Engineer: The target is a cupin domain-containing protein from Oceanospirillaceae, and its site mixes acidic side chains with aromatic and aliphatic ones. How does a minibinder cover the greasy parts while accommodating the charges?

Target: MTTVLRLTETPATDLVPADGASAGNPMEGVSELFESDQHSAFAGSWYCSQGQITVEDYPFDEVCFITEGKVGITDLDSGVEEIFTAGQAFICRKGTNLLWTVYEDTRKYYVGMPAK

Starting binder: RNATEEDVRALYRKVRPYIPGYKEGDMSATREVYIEVLKFKLELNPNDEFAQKHLAAVESLNDDELEEFVEFRPELAWQVLKMVRYLEKKFPGE

The two are predicted to dock like this:
């Protein structure tokens, strides 16, 4: 039994086309590393190559910690983009309509949690 | 391995009868959609340990247990929903 779980980066192998891609051909990798039975929370790591991905009606609250690369998050209702690079973090809120602009190969750790 | 167009179309045909029930939250239909999507994920990446674990669980749970399983696994629920949306976009009018 492990009391401390290490979050490890997703290798840039076995990538698949990102679902929701709206420009370019972004390739995505995900390592699911944790699921909480008590809180319905989850955590893992993510890799994505350059491109754009649209996510409408974001399905949960997600905290994203960028470890490498550059991504812009655009609120599709306002048109406002915020840009994040390594060492920066942001939250995607449930129910929002977001455009992810992956400007270069980008990596993140993430924690997701359901919201009512 | 890489999925072909035929592999993707075959997945759609397997899940299509259950998509309406899945969208309405019917656990019988939801079970069938989850099973086929998870099997498809494992065909492409047999080393996906969470997919292995999830498929085994979904195949063994009754409907009440499955409803709780889905509720406590929102990342998996999102992956299944994305696949259903992708399939409907790719094969419109079928």
């Amino acid at each position: 039994m492990t009391t401390v779980l290490r979050l490890t980066e997703t290798p840039a192998t076995d990538l698949v086309p990102a679902d929701g891609a709206s420009a370019g051909n972004p390739m995505e990798g995900v390592s699911e590393l944790f699921e909480s039975d008590q809180h319905s929370a989850f955590a893992g790591s993510w890799y994505c190559s350059q491109g754009q991905i649209t996510v409408e009606d974001y399905p949960f609250d997600e905290v994203c910690f960028i470890t490498e690369g550059k991504v812009g998050i655009t609120d599709l209702d306002s048109g406002v983009e915020e840009i994040f690079t390594a060492g920066q973090a942001f939250i995607c809120r449930k129910g929002t309509n977001l455009l992810w602009t992956v400007y270069e190969d980008t990596r993140k750790y993430y924690v997701g949690m359901p919201a009512k | 391995r890489n999925a072909t167009e035929e592999d993707v179309r075959a997945l759609y045909r397997k899940v299509r009868p259950y998509i309406p029930g899945y969208k309405e939250g019917d656990m019988s239909a939801t079970r069938e959609v989850y099973i086929e999507v998870l099997k498809f994920k494992l065909e492409l990446n047999p080393n996906d340990e969470f997919a292995q674990k999830h498929l085994a669980a979904v195949e063994s749970l009754n409907d009440d247990e499955l409803e709780e399983f889905v509720e406590f696994r929102p990342e998996l629920a999102w992956q299944v929903l994305k696949m259903v949306r992708y399939l409907e976009k790719k094969f419109p009018g079928e």

Analyst: Every structure and outcome here is computed, and nothing is measured. Each mutant alters the binder and is compared with the baseline, the best design so far.

Engineer: What does Arg73Leu+Lys82Tyr+Arg85Gln do?

Analyst: It gives a predicted loss, with no reliable pose. Loop residue Arg73 forms salt bridges to target Glu35 and Asp37, while in helix 5 Lys82 rests against target Asp19 and Arg85 grazes target Glu56. Removing positive charge probably suits this acidic surface poorly, though no single change can be blamed.

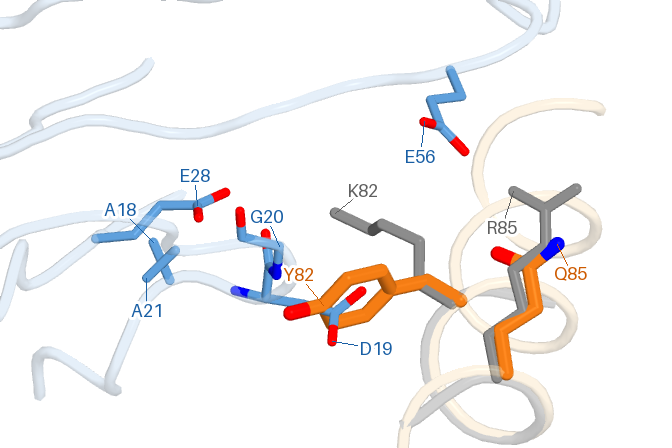
Lys82Tyr and Arg85Gln laid onto the earlier pose near target Asp19, Glu28 and Glu56, with old side chains gray, new ones orange and target residues blue. Here and below, any dashes link polar atoms that lie close in one sampled model; some don't hold up in repeat predictions, and the text doesn't count them.

Engineer: And Arg1Lys, at the N-terminus?

Analyst: It is predicted to be neutral, so the baseline stays. Arg1 has no stable contact, and Lys1 hydrogen-bonds to target Asp14 through its backbone, which needs no particular side chain.

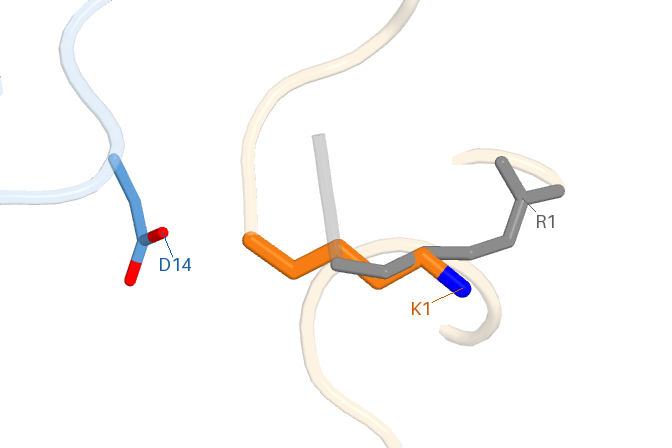
Arg1Lys near target Asp14, with the old binder laid onto the new pose.

Engineer: How about Glu75Phe in helix 5?

Analyst: That underperforms in silico. Glu75 sits close to the like charge of target Glu32, but also packs on target Phe42 and hydrogen-bonds to target Tyr110. Phenylalanine cannot make that bond, though without a dependable pose the cause stays uncertain.

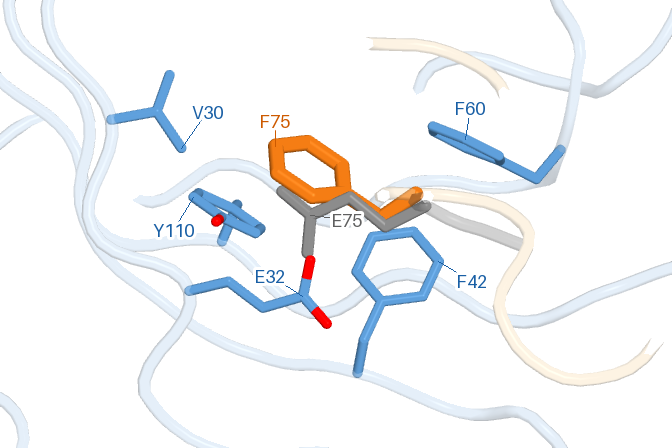
Glu75Phe among target Val30, Glu32, Phe42, Phe60 and Tyr110.

Engineer: What about Lys82Ala?

Analyst: It is predicted to be damaging, and no convincing complex emerges. Alanine has neither lysine's reach toward target Asp19 nor its complementary charge, and either could matter.

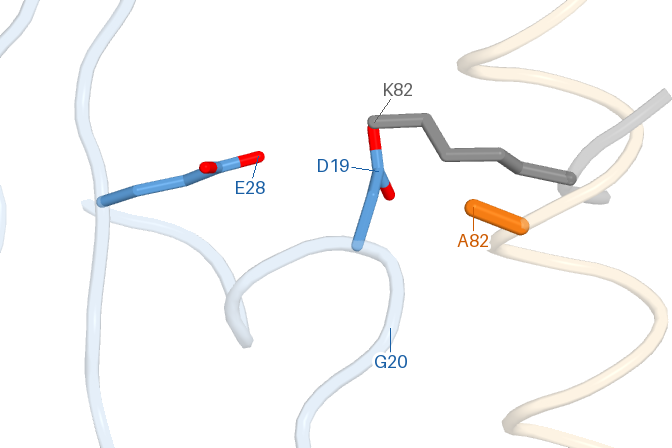
Lys82Ala near target Asp19, Gly20 and Glu28.

Engineer: And Trp78Leu, in the same helix?

Analyst: A predicted loss, with the placement left uncertain. Trp78 covers target Val55, Pro59 and Phe60. Leucine is hydrophobic too, but is presumably too small to replace the broad indole ring.

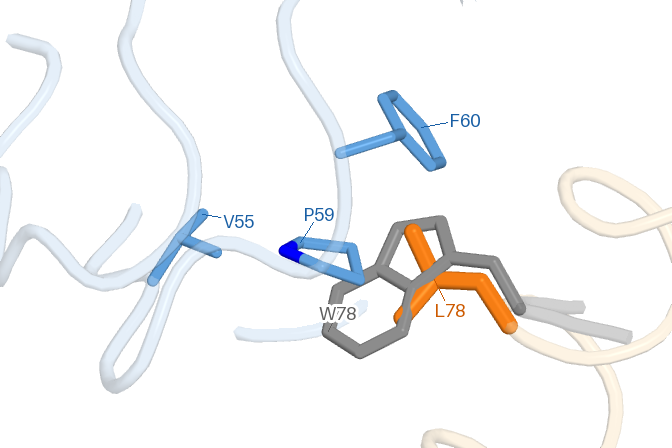
Trp78Leu near target Val55, Pro59 and Phe60.

Engineer: What comes of Phe72Tyr in helix 4?

Analyst: It is predicted to be tolerated, with no gain, and is not kept. Phe72 lies against target Ser40, which tyrosine only brushes. The binder's N-terminus picks up hydrogen bonds to target Asp14 and Leu15, without net benefit.

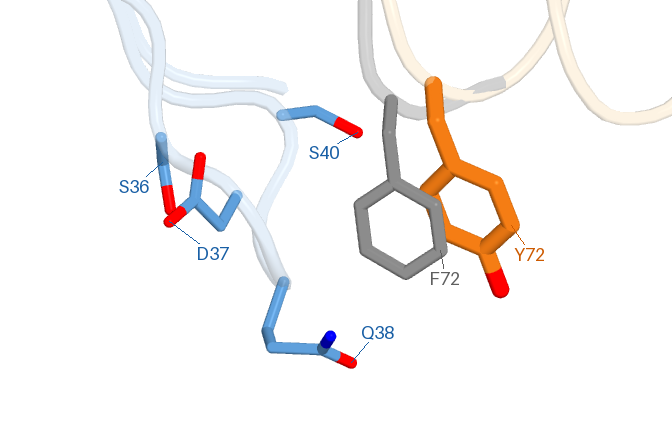
Phe72Tyr near target Ser36, Asp37, Gln38 and Ser40.

Engineer: And Phe50Met in helix 3?

Analyst: That brings a predicted gain and becomes the baseline. Phe50 packs along target Glu32, Leu33 and Glu35, and methionine keeps the glutamate contacts. Binder Asn2 now hydrogen-bonds to the backbone of target Asp14 and Leu15, binder Asp48 no longer crowds target Glu32, and binder Phe72 eases off target Ser40. A flexible side chain may let the binder settle better against this strand.

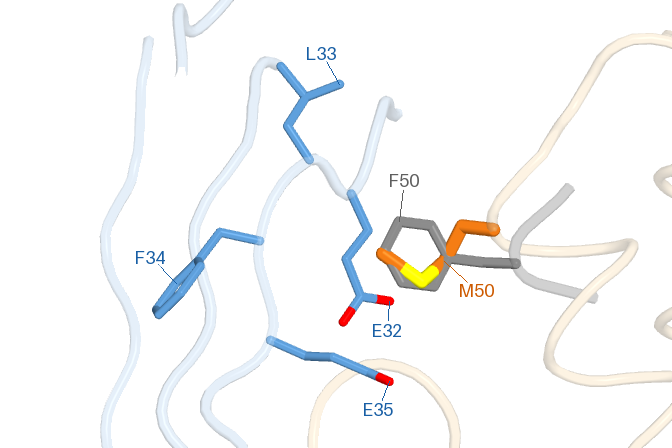
Phe50Met beside target Glu32, Leu33, Phe34 and Glu35.

Engineer: What does Phe72Ala do on that background?

Analyst: It outperforms the baseline in silico and is carried forward with Met50. Phe72 now only skims target Ser40, and alanine makes no lasting contact. The ring seems dispensable, though the contacts do not explain the gain.

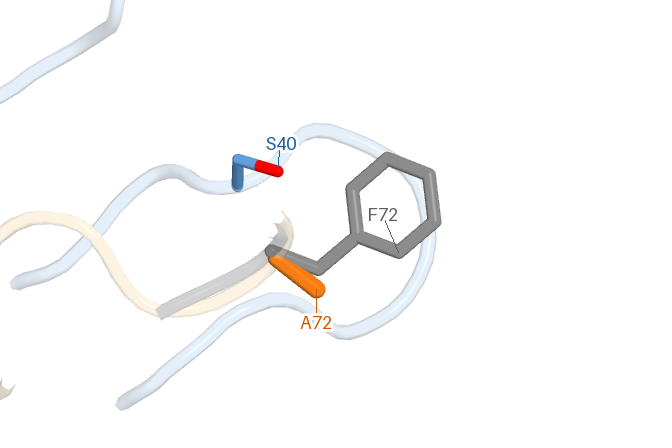
Phe72Ala near target Ser40.

Engineer: How does Arg1Lys+Arg73His+Glu75Phe fare?

Analyst: The predicted loss is large. Lys1 makes its backbone bond to target Asp14, and Phe75 extends its packing to target Val30 and Phe60. But His73 trades the salt bridge with target Glu35 for a hydrogen bond, and binder Lys89 loses the bridge it has in this baseline to target Asp19. The lost charge pairs may outweigh the added packing.

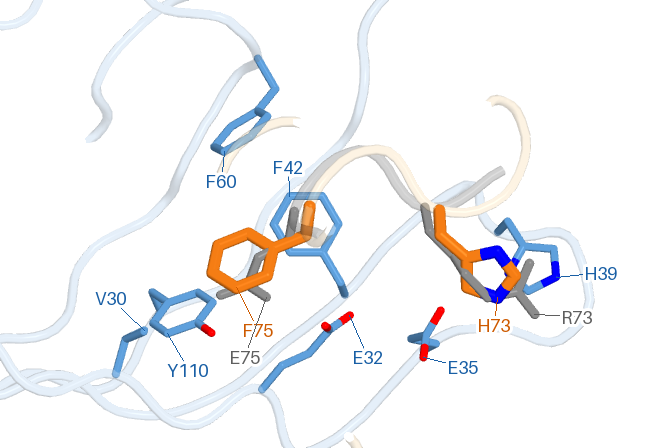
Glu75Phe and Arg73His near target Glu32, Glu35, Phe42, Phe60 and Tyr110.

Engineer: And Arg73His+Pro74Ala+Glu75Phe?

Analyst: It is predicted to be severely damaging and yields no trustworthy pose. It replaces Arg73's salt bridge, Pro74's packing on target Phe42 and Phe60, and Glu75's bond to target Tyr110 all at once, so their effects cannot be separated.

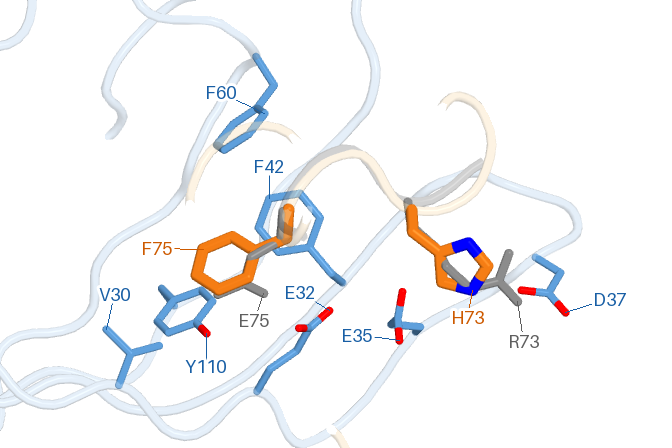
Glu75Phe and Arg73His near target Glu35, Asp37, Phe42 and Tyr110.

Engineer: What about Arg1His+Lys82Ile+Arg85Leu?

Analyst: It underperforms badly in silico and finds no clear placement. Arg1 and Arg85 touch the target only lightly, but Lys82 now pairs with target Glu28 as well as lying against Asp19. Greasy side chains are probably poor partners for those carboxylates.

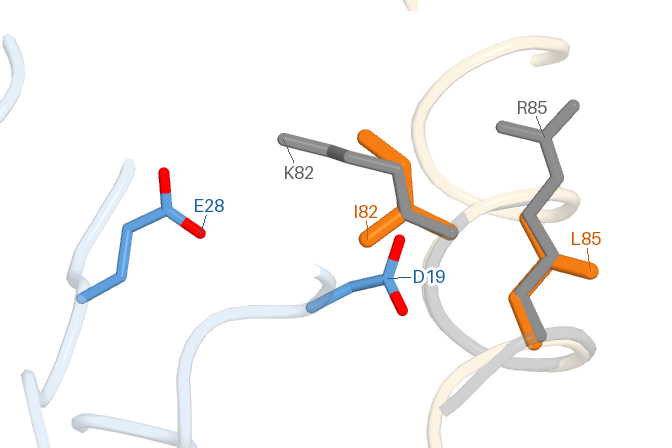
Lys82Ile and Arg85Leu laid onto the earlier pose near target Asp19 and Glu28.

Engineer: And Glu75Phe alone, with Met50 and Ala72 in place?

Analyst: It gives a predicted loss. The ring packs on target Val30, Glu32, Phe42, Phe60 and Tyr110 and removes the charge repulsion. However, the hydrogen bond to Tyr110 goes, as does binder Lys89's bridge to target Asp19. Wider hydrophobic contact is apparently not enough here.

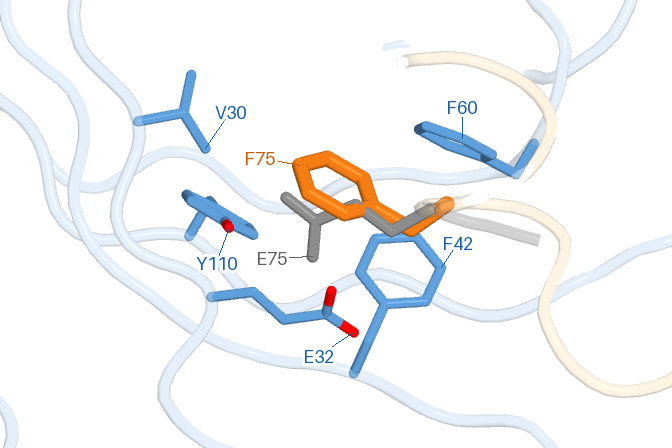
Glu75Phe among target Val30, Glu32, Phe42, Phe60 and Tyr110.

Engineer: What happens with Arg1Lys+Pro74Val+Lys89Thr?

Analyst: This mutant is predicted to be damaging. Lys1 stays peripheral, Val74 keeps target Phe42 but loses Phe60, and Thr89 gives up the bridge to target Asp19. Binder Trp78 also leaves target Tyr58. Lost packing and lost charge pairing could both contribute.

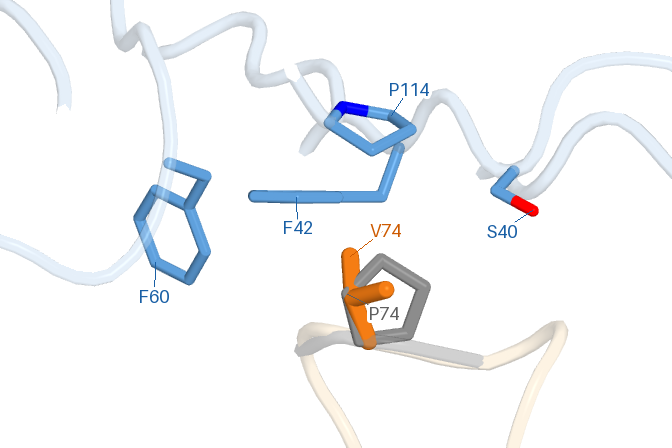
Pro74Val near target Ser40, Phe42, Phe60 and Pro114.

Engineer: And Arg73His by itself?

Analyst: It underperforms in silico. Histidine still packs on target Glu35 and hydrogen-bonds to it, but the salt bridge is gone. Since histidine is shorter and mostly uncharged, this suggests arginine's reach and charge matter.

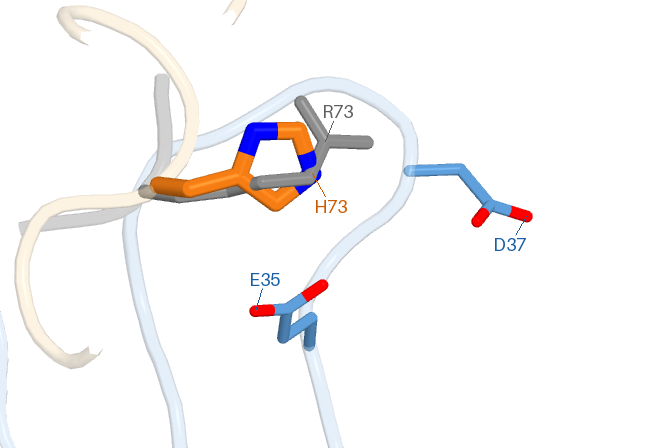
Arg73His near target Glu35 and Asp37.

Engineer: How about Asn45His+Met50Val+His54Tyr?

Analyst: A steep predicted loss follows. Loop residue His45 adds a hydrogen bond to target Asp14. In helix 3, though, Val50 loses contact with target Glu35, and Tyr54 bonds to target Glu32 where His54 bonds to Glu35. Binder Glu75 shifts its hydrogen bond from target Tyr110 to His39. Loosening the hold on Glu35 may unsettle the interface.

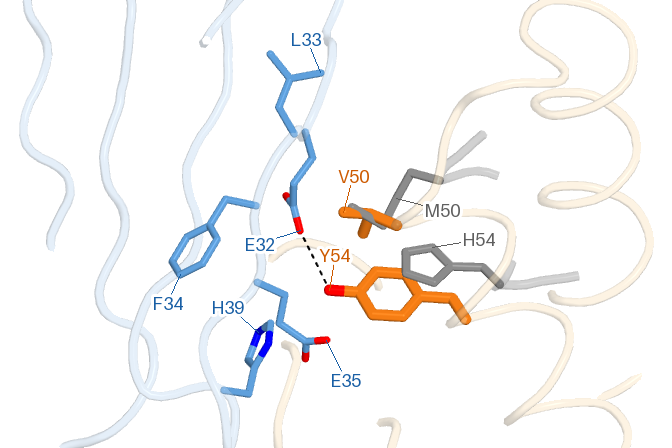
Met50Val and His54Tyr near target Glu32, Leu33, Phe34, Glu35 and His39.

Engineer: And Arg73Asn?

Analyst: It is predicted to be very damaging, with no credible pose. Short, neutral asparagine cannot form a salt bridge to target Glu35, so polarity alone seems insufficient.

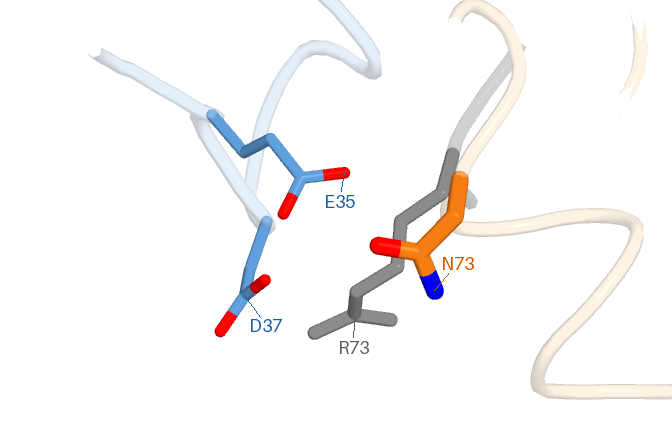
Arg73Asn near target Glu35 and Asp37.

Engineer: What does Val8Leu+Pro74Ala+Glu75Phe give?

Analyst: A large predicted gain, and all three changes enter the baseline. In helix 1, Leu8 reaches target Pro17, where valine makes no steady contact. Ala74 packs on target Phe60 and Pro114, leaving Phe42, while Phe75 fills the patch around target Val30, Phe42, Phe60 and Tyr110. Binder Arg73 adds contact with target His39.

Phe75 alone underperforms in silico, so its setting seems to matter. Alanine may make room for the ring, or Leu8 may steady the binder. The same pair at 74 and 75 gives a large predicted loss with His73 and Val8, so no one change earns the credit.

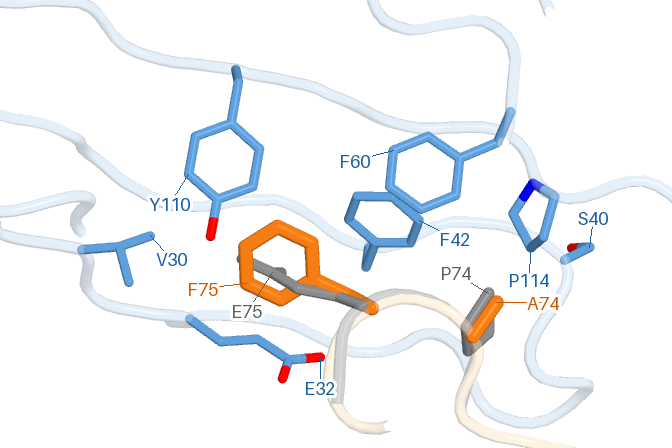
Glu75Phe and Pro74Ala near target Val30, Phe42, Phe60, Tyr110 and Pro114.

Engineer: And Arg1Lys+Glu24Lys+Arg73His?

Analyst: That underperforms sharply in silico. Lys1 preserves the backbone bonds to target Asp14, and position 24 in helix 1 stays off the target. His73 loses the salt bridge and target His39, and hardly reaches Glu35, while binder Met50 slips off target Leu33. His73 is the likeliest cause, though it is not isolated here.

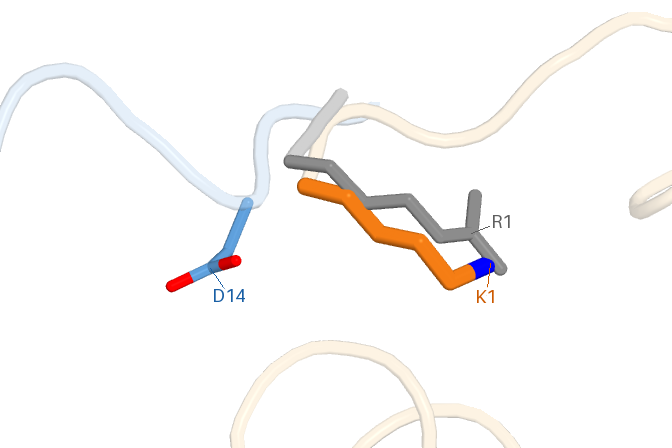
Arg1Lys near target Asp14.

Engineer: Which design comes out best overall?

Analyst: The one carrying Val8Leu+Phe50Met+Phe72Ala+Pro74Ala+Glu75Phe, with a confidently modelled interface and a large predicted gain over the start.

Final binder: RNATEEDLRALYRKVRPYIPGYKEGDMSATREVYIEVLKFKLELNPNDEMAQKHLAAVESLNDDELEEFVEARAFLAWQVLKMVRYLEKKFPGE

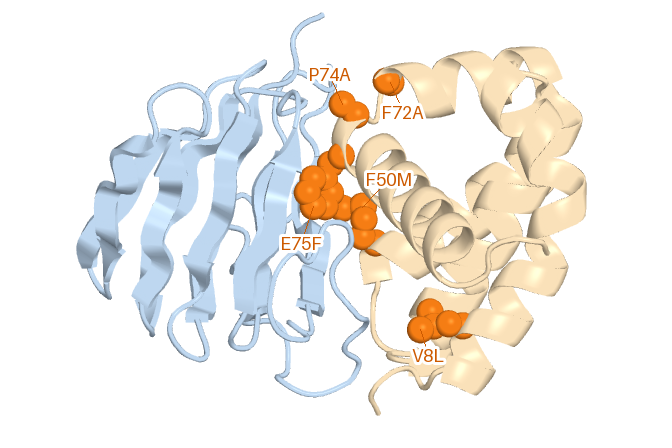
The final complex, with the target pale blue, the binder pale orange and side chains that differ from the start as orange spheres.

Engineer: So what does this target want from a binder?

Analyst: The predictions favor a hydrophobic center flanked by positive charge. Binder Trp78 supplies a broad ring over target Pro59 and Phe60. Phe75 covers the neighboring aromatic patch, but is favored only in the company of Ala74 and Leu8, the latter resting on target Pro17. Flexible methionine suits position 50, and small alanine suits 72.

Around that center, binder Arg73 and His54 hold target Glu35, Lys82 pairs with target Glu28, and Arg85 and Lys89 pair with target Asp19. The N-terminus bonds to target Asp14 and Leu15 largely through backbone groups. The predictions argue against shrinking Trp78, putting short or uncharged residues at 73 or 82, and judging a change by its added contacts alone.